Scientist: How does an antibody grip a surface where acidic side chains, which are costly to strip of water, lie beside aromatic rings and prolines? That is the problem with this Nudix hydrolase domain-containing protein from unclassified Chloroflexota.

Target: MQRMAYRVAGRLPSPLKRLIVRVHEAKFLVGVLGVVTDAEGRVLLFRHTYRPFAPWGLPSGLLKPNESPGDAIVREVREETGLTVEFVDILDVRSAARPRRLDVWLRCRALGGTVTPSPEVEDAAFFEFDSLPPLIVEQERFLRQHRSRLQS

Starting antibody Fv: VH: QVQLVQSGAEVKKPGASVKVSCKASGYIFTYGPMNWVRQATGQGLEWMGGMNPKTGKTGYAQKFQGRVTMTTNTAISTAYMELSSLRSEDTAVYYCVRRSPLIVSISSGGNTIPWGQGTLVTVSS VL: QSVLTQPPSASGTPGQRVTISCSGSSSNIGRLGASWYQQLPGTAPKLLIYSNNFRPSGVPDRFSGSKSGTSASLAIGGLQSEDEADYYCAARDKSNSLKWVFGGGTRLTVL

Predicted starting complex, target first:
Amino acid sequence: MQRMAYRVAGRLPSPLKRLIVRVHEAKFLVGVLGVVTDAEGRVLLFRHTYRPFAPWGLPSGLLKPNESPGDAIVREVREETGLTVEFVDILDVRSAARPRRLDVWLRCRALGGTVTPSPEVEDAAFFEFDSLPPLIVEQERFLRQHRSRLQS
Amino acid sequence: QVQLVQSGAEVKKPGASVKVSCKASGYIFTYGPMNWVRQATGQGLEWMGGMNPKTGKTGYAQKFQGRVTMTTNTAISTAYMELSSLRSEDTAVYYCVRRSPLIVSISSGGNTIPWGQGTLVTVSS
Amino acid sequence: QSVLTQPPSASGTPGQRVTISCSGSSSNIGRLGASWYQQLPGTAPKLLIYSNNFRPSGVPDRFSGSKSGTSASLAIGGLQSEDEADYYCAARDKSNSLKWVFGGGTRLTVL
């Protein structure tokens, strides 16, 4: 049964095959999270207007079409704070079921700029690793797991 | 308003102890170590030690090991530095200070946390 | 003695560019960068530069910082009479997350 369906799909025109895949396969949003460090090894965190119990978190956003994950996080940080950062490398890729999301965790370095306000981010600051504010468990664990690499 | 406000000037005799307080306001007290730096008249800045109010961990400069104790009361956002066995060469202005990162953010215009105003401790007989 | 080495004095005339050096080691400036503080007479120090070249809000852009290897530099362009002050470099150290070290300070005179 499955082999017959695959053989029939293989003979279809490419536009129709792409439509079938889009209807049948799970779709994920692609999120990017930036672990941005300054030259002293401190971590950039954003304070979000909408989260009263754990307002601080890593810079993040959704990947846009025709954009690399590195370009996405550089854009998000500039849009939200005015800071210029550079993408260094990918730390990890993780998936989540609710919402269906693939998260790309990126290592970045702060290059310069003056922190400026935005509507979604009321504060941004660099924190020493030993003095991080409360974060959601996943982000706090991730930072602890990768601390030596982030400070090299 | 983000600030560090220190206790007032003190005059002490050799051999006594002094305890200087530093009350933080306008930010969350546990968001960085508190440091103590002193400066004798006409001299440079001298780091004495620091204390992380989140973890309770302390680190003292070797010169002050055994004579200095740094503590906090997080309920009132206040740091303390106690220096014992005072000598005349301990006469100085004592500052509390946050080094970096600066917890002051976009909503504060990106300003830094100012140093404490300083506490003059005079040790004389 | 200071862990970080600065020249004890510097001078310039209004409008000039002046630089102040700070020599450290691989365990401090080399690994973790430098910050700079200005101290006007009779006042507490004020942060000018952090993480080598970042300027806090409210610090004029004629103040700039850089790092090369284990040394840091503060540059003051368009020197003004109010820049007459003591300047200190500072750094953290990889050996202890609480450790903080200062240079001996540079007294800048505006002629």
């Amino acid at each position: 049964m499955q082999r017959m369906a695959y053989r029939v799909a293989g003979r279809l025109p490419s536009p129709l095959k792409r439509l079938i895949v889009r209807v049948h396969e799970a779709k994920f949003l692609v999120g990017v999270l930036g672990v941005v460090t300054d030259a002293e090894g401190r971590v950039l965190l954003f304070r979000h207007t909408y989260r009263p119990f754990a307002p601080w978190g890593l810079p993040s956003g959704l990947l846009k079409p025709n954009e690399s994950p590195g370009d996405a996080i550089v854009r998000e940080v500039r849009e939200e704070t005015g800071l210029t950062v550079e993408f260094v490398d990918i730390l990890d890729v993780r998936s989540a079921a609710r919402p269906r999301r693939l998260d790309v965790w990126l290592r970045c370095r702060a290059l310069g700029g003056t922190v400026t306000p935005s509507p979604e981010v009321e504060d941004a600051a660099f924190f020493e690793f030993d003095s991080l504010p409360p974060l959601i468990v996943e982000q706090e664990r991730f930072l602890r797991q990768h601390r030596s690499r982030l400070q090299s | 308003q983000v600030q560090l406000v220190q206790s007032g000037a003190e005059v002490k005799k050799p051999g006594a102890s002094v305890k200087v307080s530093c009350k933080a306001s306008g930010y969350i007290f546990t968001y960085g170590p508190m440091n103590w730096v002193r400066q004798a008249t006409g001299q440079g800045l001298e780091w004495m030690g620091g204390m992380n109010p989140k973890t309770g961990k302390t680190g003292y400069a070797q010169k002050f090991q055994g004579r200095v104790t740094m503590t906090t009361n997080t309920a009132i956002s206040t740091a303390y530095m106690e220096l014992s066995s005072l000598r005349s060469e301990d006469t100085a202005v004592y500052y509390c200070v946050r080094r970096s990162p600066l917890i002051v953010s976009i909503s504060s215009g990106g300003n830094t946390i100012p140093w404490g105003q300083g506490t003059l401790v005079t040790v004389s007989s | 003695q200071s862990v970080l080495t600065q020249p004890p004095s510097a001078s310039g005339t209004p409008g000039q560019r002046v630089t102040i050096s700070c020599s450290g080691s691989s365990s401090n400036i080399g690994r973790l960068g430098a910050s700079w503080y200005q101290q006007l007479p009779g006042t507490a120090p004020k942060l000018l530069i952090y993480s080598n070249n970042f300027r806090p809000s409210g610090v004029p852009d004629r103040f700039s910082g850089s790092k090369s290897g284990t040394s840091a530099s503060l540059a003051i362009g368009g020197l003004q009479s109010e820049d007459e002050a003591d300047y200190y470099c500072a750094a953290r150290d990889k050996s202890n997350s609480l450790k903080w070290v200062f240079g001996g300070g540079t007294r800048l005179t505006v002629l």

Colleague: Every structure and outcome here is a prediction, not a measurement. Numbering runs sequentially along each chain. Binder residues are marked heavy or light; all others are the target's.

Scientist: Heavy Y31 rests against target W56, F127 and P133, while light Y50 grazes R42 and F126. Is heavy Y31K + light Y50W likely to hurt?

Colleague: Yes, it is predicted to. Light W50 lies against F126, but heavy K31 only brushes S131, and hydrogen bonds to D130 and E40 disappear. Lysine probably cannot replace the ring's broad contact.

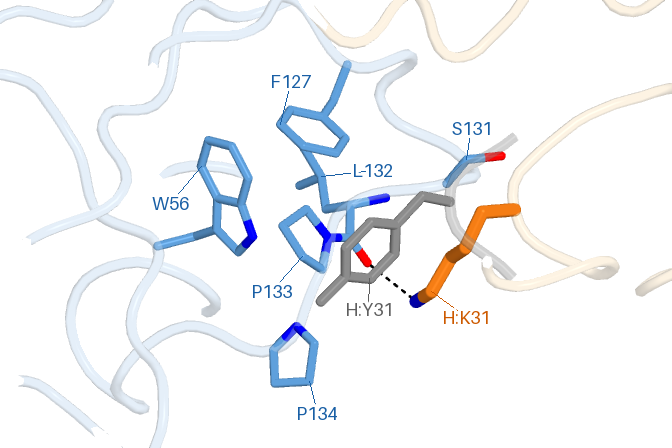
Heavy Y31K, old side chain gray and new orange, with target residues including W56, F127 and P133 in blue. Dashes in these pictures mark polar contacts in a single prediction; only those that persist from model to model count as bonds in the text.

Scientist: Light S51 in CDR-L2 hydrogen-bonds to target D38, R42 and E40; light R55 skims T114. Does light S51N + light R55H cost us anything?

Colleague: Yes, a large predicted loss. No reliable pose emerges, so I can only suspect that asparagine disrupts the serine's close polar network.

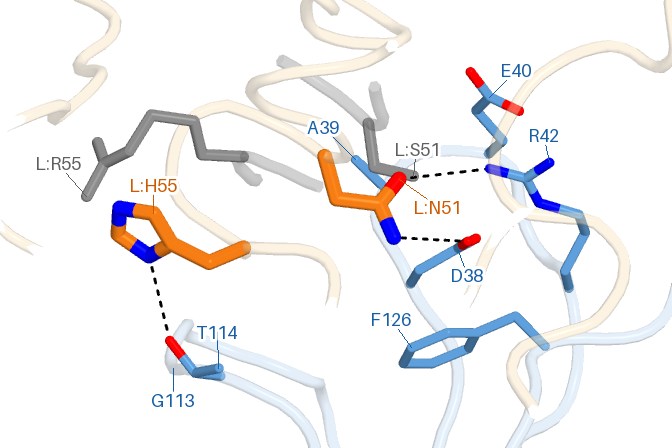
Light S51N + light R55H, with target D38, E40, R42 and T114.

Scientist: In CDR-H3, heavy I103 grazes target A125 and heavy I106 leans on P117. Would heavy I103L + heavy I106V make binding worse or better?

Colleague: Neither, by prediction, so the template, our best design so far, stays. Heavy L103 settles against A124 and A125 while heavy V106 only skims P117 and E122, perhaps an even trade.

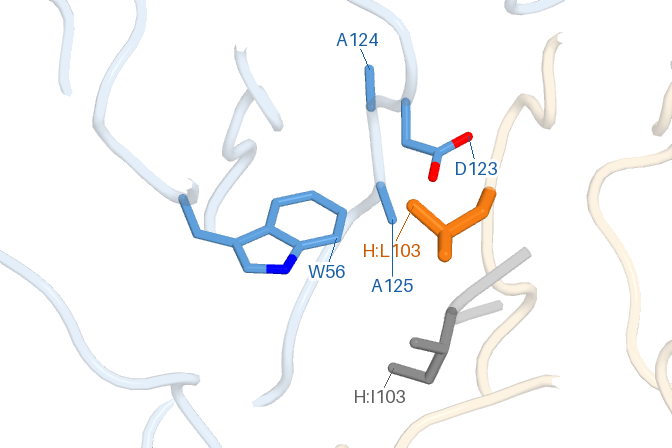
Heavy I103L near target A124 and A125, the old binder overlaid on the new pose.

Scientist: I'm thinking about heavy Y31M + heavy I106M, replacing the ring on target W56 and the isoleucine on P117. Worth it?

Colleague: Probably not; predicted binding falls sharply, with no dependable pose. Losing the ring is a plausible cause, though the mutations aren't separated.

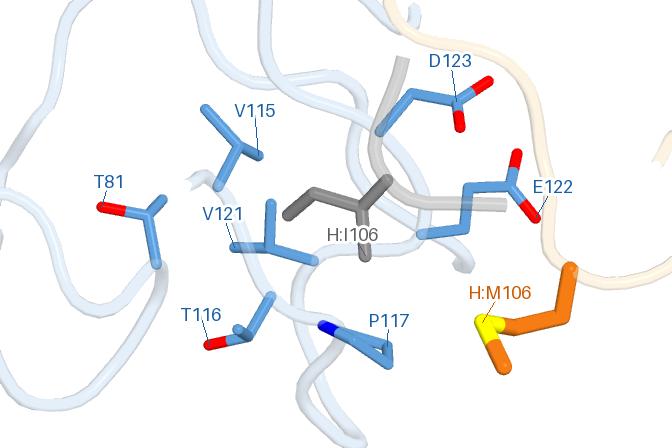
Heavy I106M near target P117 and E122, the mutant overlaid on the earlier pose.

Scientist: Light F54 covers target A110, L111, G112 and F126. Is heavy I106L + light F54I, which also alters the P117 contact, a gain in affinity?

Colleague: No, computed affinity is about unchanged, and the template stays. Light I54 meets L83 and G112; heavy L106 brushes the loop around P119. Heavy V104 gains P117 and light R55 bonds to G113, possibly offsetting two hydrogen bonds lost from light S51.

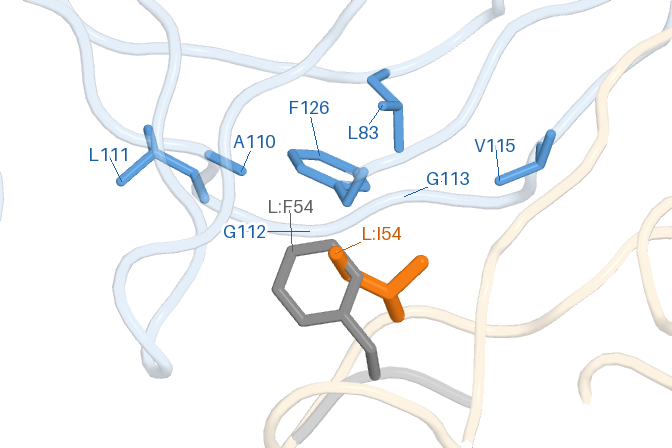
Light F54I, with target L83, G112 and F126.

Scientist: Heavy I106 sits on target P117, and light L32 on E40. Is heavy I106R + light L32Y worth synthesizing for tighter binding?

Colleague: Likely yes: predicted binding improves, and this becomes the template. Light Y32 still meets E40, heavy R106 grazes P117 through P119, and light S51 loses its backbone bond to E40. These contacts don't explain the gain, though arginine may suit the acidic surroundings.

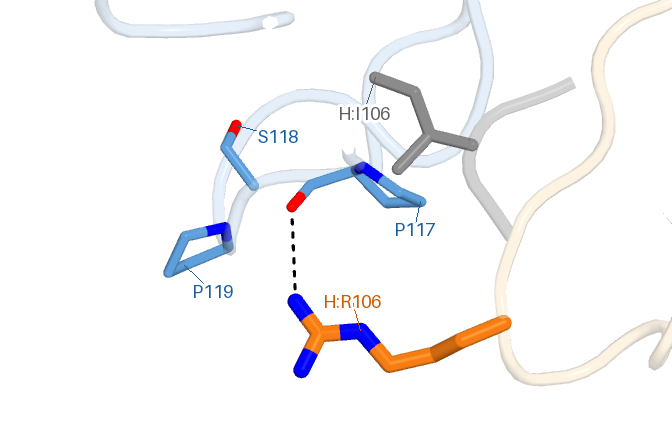
Heavy I106R near target P117, S118 and P119, the old binder overlaid on the new pose.

Scientist: Heavy Y31 still lies against target W56, and light S51 bonds to D38 and R42. Is heavy Y31R + light S51D likely to hurt?

Colleague: Yes, severely in the prediction, leaving no trustworthy pose. Removing the ring and placing a carboxylate beside D38 could both contribute.

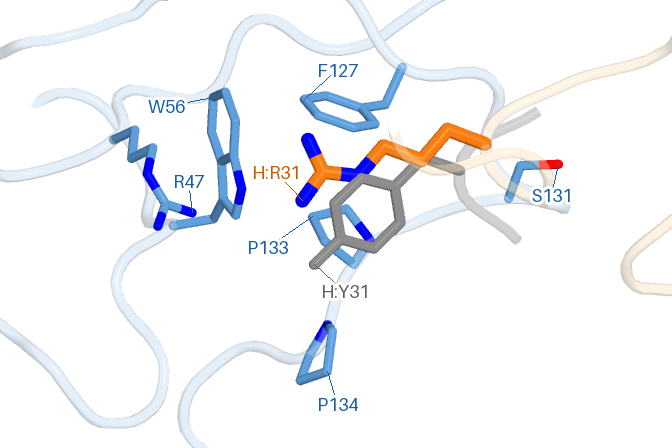
Heavy Y31R, with target W56, F127 and P133.

Scientist: Heavy S105 bonds through its backbone to target D123, and light N53 to the backbone of L111. Does heavy S105T + light N53D cost anything?

Colleague: Yes, modelled binding drops. Heavy T105 shifts to V115 and the V121 backbone, while light D53 loses the L111 bond, perhaps because aspartate lacks asparagine's hydrogen-bond donor.

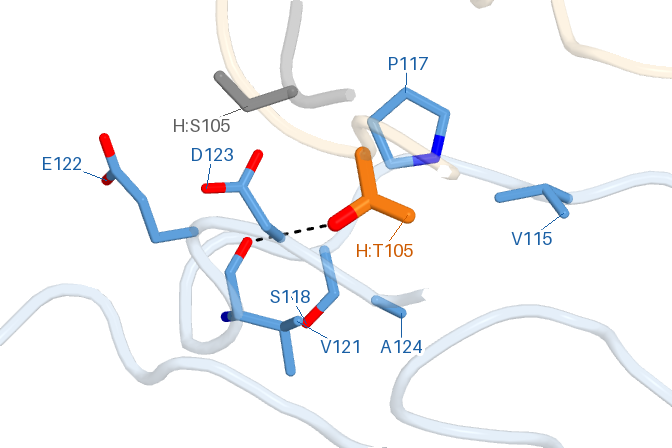
Heavy S105T, with target V115, V121 and D123.

Scientist: Hypothetically, is heavy Y31K + light R55S worse or better? It replaces the ring on target W56 and an arginine whose backbone bonds to T114.

Colleague: Much worse, as computed, with no credible pose. Every mutant lacking that tyrosine has suffered, which implicates it, although each carries a second mutation.

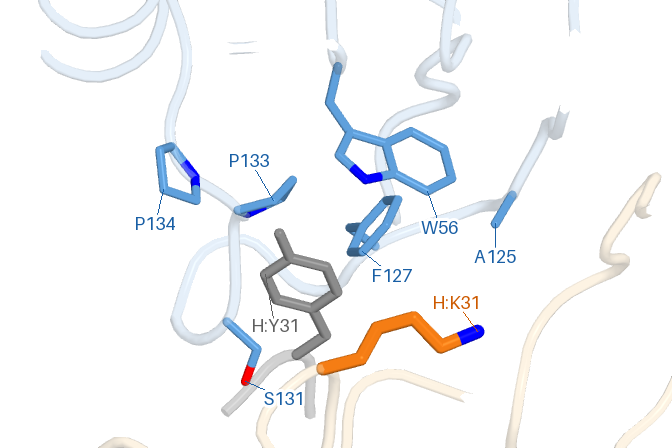
Heavy Y31K, with target W56, F127 and P133.

Scientist: Heavy G32 grazes target S131, and heavy R99 forms a salt bridge with E128. Is heavy G32N + heavy R99K worth a try?

Colleague: Probably not; binding is predicted to fall. Heavy N32 finds no stable partner, and heavy K99 loses the bridge and sits near positively charged R42. Despite new contacts elsewhere, those to W56 and the D130 backbone go. Charge alone may not replace arginine's reach.

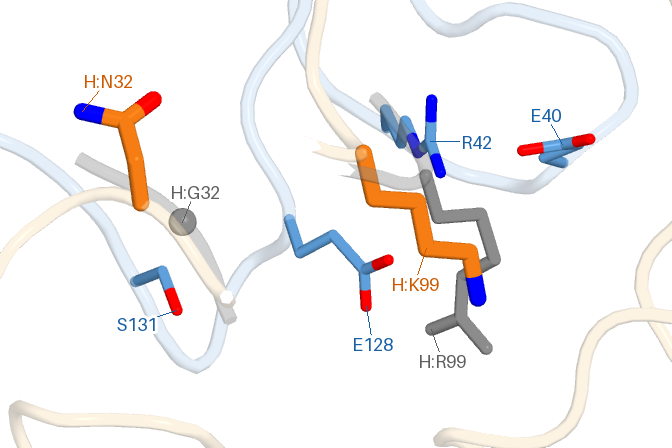
Heavy G32N + heavy R99K, with target R42, E128 and S131.

Scientist: Heavy S100 hydrogen-bonds to target R42 and E128; heavy T112 has no lasting contact. Does heavy S100G + heavy T112P gain affinity?

Colleague: Yes, predicted affinity improves, and both mutations join the template. Neither new residue holds the target, but heavy P101 now rests on F127. Glycine permits unusual backbone angles and proline restricts them, so the pair may reshape CDR-H3 favorably.

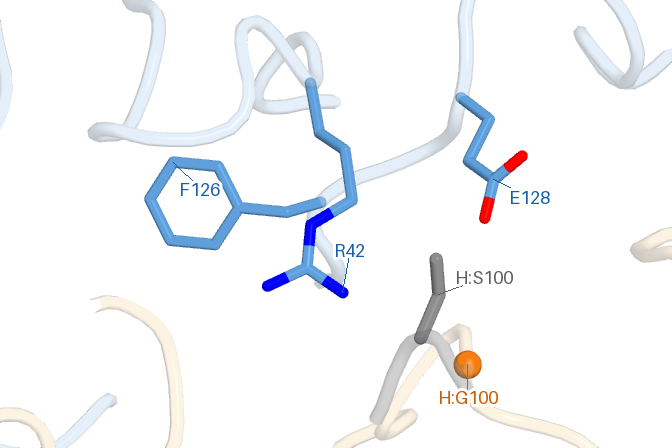
Heavy S100G, with target R42, F126 and E128.

Scientist: Heavy R99 pairs with target E128, while light R92 skims E40 and E128. Is heavy R99Y + light R92W worth making?

Colleague: No, it is expected to bind far worse. No pose is convincing, but removing two positive charges beside these carboxylates is a likely cause.

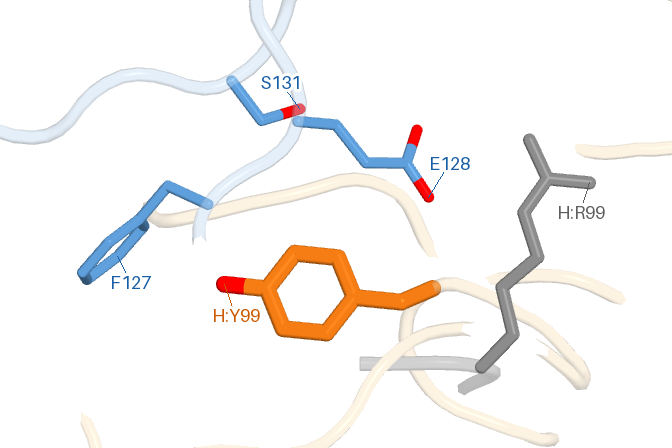
Heavy R99Y near target F127, E128 and S131, the mutant overlaid on the earlier pose.

Scientist: Would heavy R99F + heavy L102R hurt? It changes E128's partner and a leucine grazing target A124 and A125.

Colleague: Yes, the predicted loss is large. Neither replacement keeps a stable contact, and the holds on W56 and the D130 backbone go, as does heavy P101's on F127. The salt bridge may help seat neighboring loops.

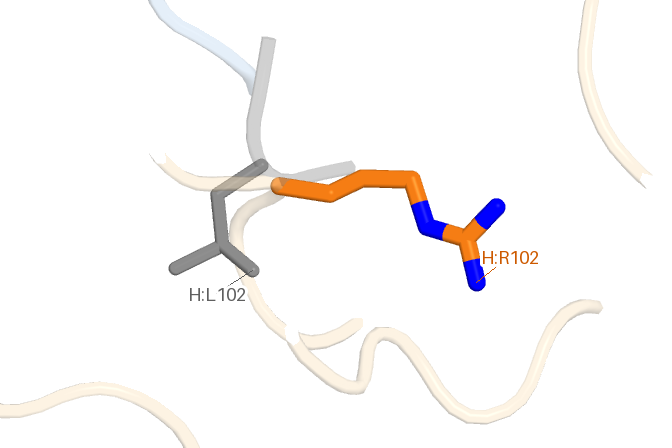
Heavy L102R, with no target residue close enough to draw.

Scientist: Light R31 brushes target A39 and Q151. Does heavy R99H + light R31S, again changing E128's partner, cost binding?

Colleague: Yes, a great deal, by prediction. Heavy H99 only skims E40 and R42, and light S31 skims A39. Light R92 takes up E128, yet hydrogen bonds to D130 and R42 vanish. A bridge from elsewhere apparently isn't enough.

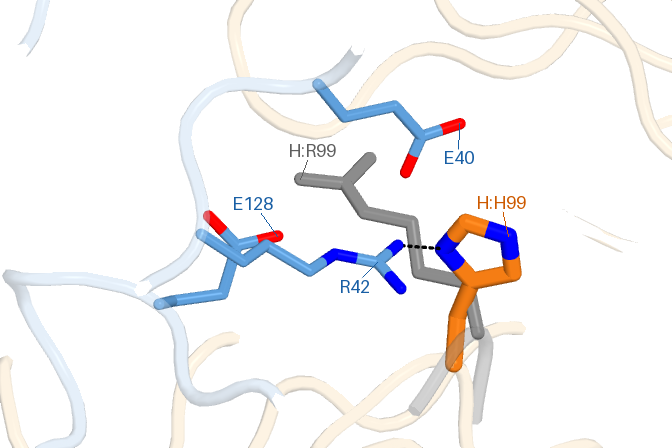
Heavy R99H, with target E40, R42 and E128.

Scientist: Light Y50, in the framework, just reaches target R42, and light S57 just reaches T114. Would light Y50F + light S57M be worse or better?

Colleague: Worse, as modelled. Light F50 lies against F126, and light M57 against V115 and P117. That added packing leaves the loss unexplained.

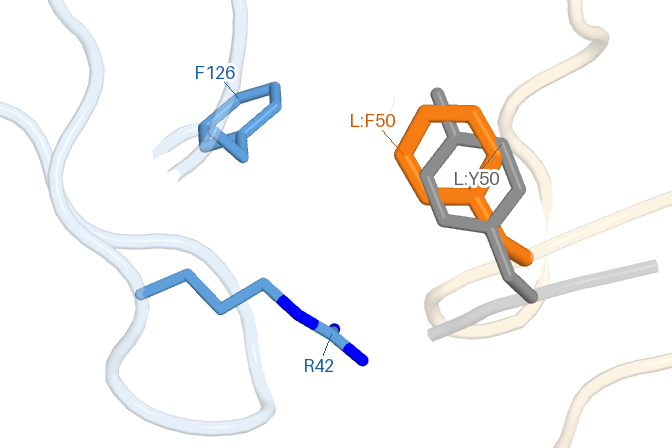
Light Y50F, with target R42 and F126.

Scientist: I'm considering heavy G32S + light N53S, where the present residues lightly touch target S131 and L111, respectively. Worth it?

Colleague: Probably not; predicted binding falls. Light S53 bonds to the L111 backbone and heavy S32 still grazes S131, but heavy N52 loses D130. Both mutants replacing this glycine lose that bond, suggesting a side chain disturbs the local fit.

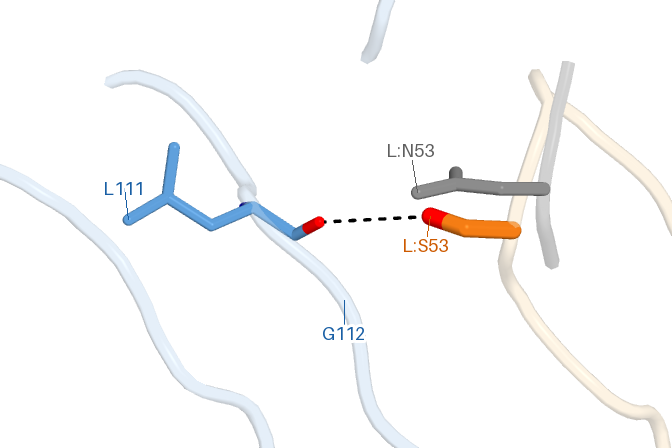
Light N53S, with target L111 and G112.

Scientist: Heavy I103 rests on target D123 and A125, and heavy S105 hydrogen-bonds to D123. Does heavy I103K + heavy S105T raise affinity?

Colleague: No, it reduces predicted affinity. Heavy K103 only brushes A124 and A125, while heavy T105 trades its bond for contact with A124. Heavy R106 gains P117, but the W56 contact and an R42 bond go. The loop probably fits this strand less well.

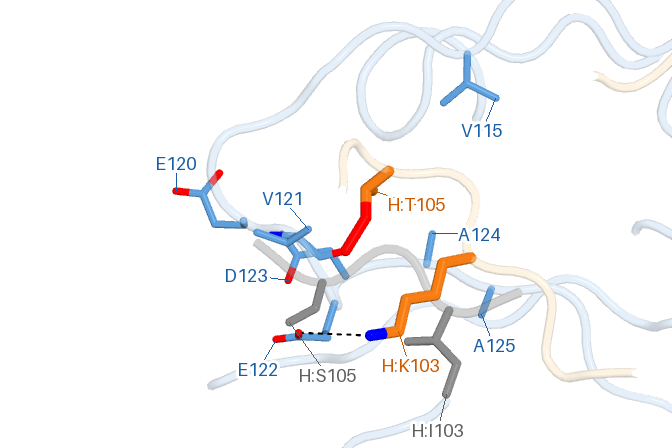
Heavy I103K + heavy S105T near target D123, A124 and A125, the old binder overlaid on the new pose.

Scientist: Which design comes out best?

Colleague: The one carrying heavy S100G + heavy I106R + heavy T112P + light L32Y. It is predicted to bind far better than the start, with moderate confidence in its interface.

Its sequence: VH: QVQLVQSGAEVKKPGASVKVSCKASGYIFTYGPMNWVRQATGQGLEWMGGMNPKTGKTGYAQKFQGRVTMTTNTAISTAYMELSSLRSEDTAVYYCVRRGPLIVSRSSGGNPIPWGQGTLVTVSS VL: QSVLTQPPSASGTPGQRVTISCSGSSSNIGRYGASWYQQLPGTAPKLLIYSNNFRPSGVPDRFSGSKSGTSASLAIGGLQSEDEADYYCAARDKSNSLKWVFGGGTRLTVL

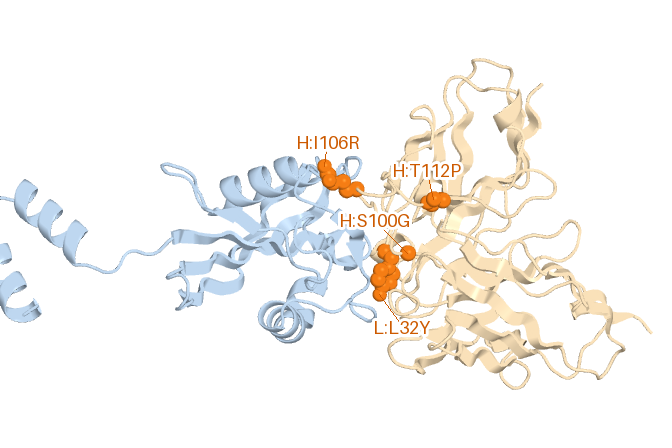
The final complex, target pale blue and binder pale orange, with side chains that differ from the start as orange spheres.

Scientist: So what does this target want?

Colleague: The predictions favor an aromatic ring at heavy 31 against W56, F127 and P133, arginine at heavy 99 for E128, and a small hydroxyl at light 51 for D38 and R42. Heavy N52 holds the D130 backbone, while hydrophobic heavy I103 and polar heavy S105 line the strand around D123.

They also favor glycine at heavy 100 with proline at heavy 112, and tyrosine at light 32 with arginine at heavy 106, which ends up against P119 and E122. Mutations come in pairs throughout, so individual credit is uncertain.

They argue against replacing heavy Y31, heavy R99 or light S51, adding a side chain at heavy G32, or assuming that extra hydrophobic contact will help.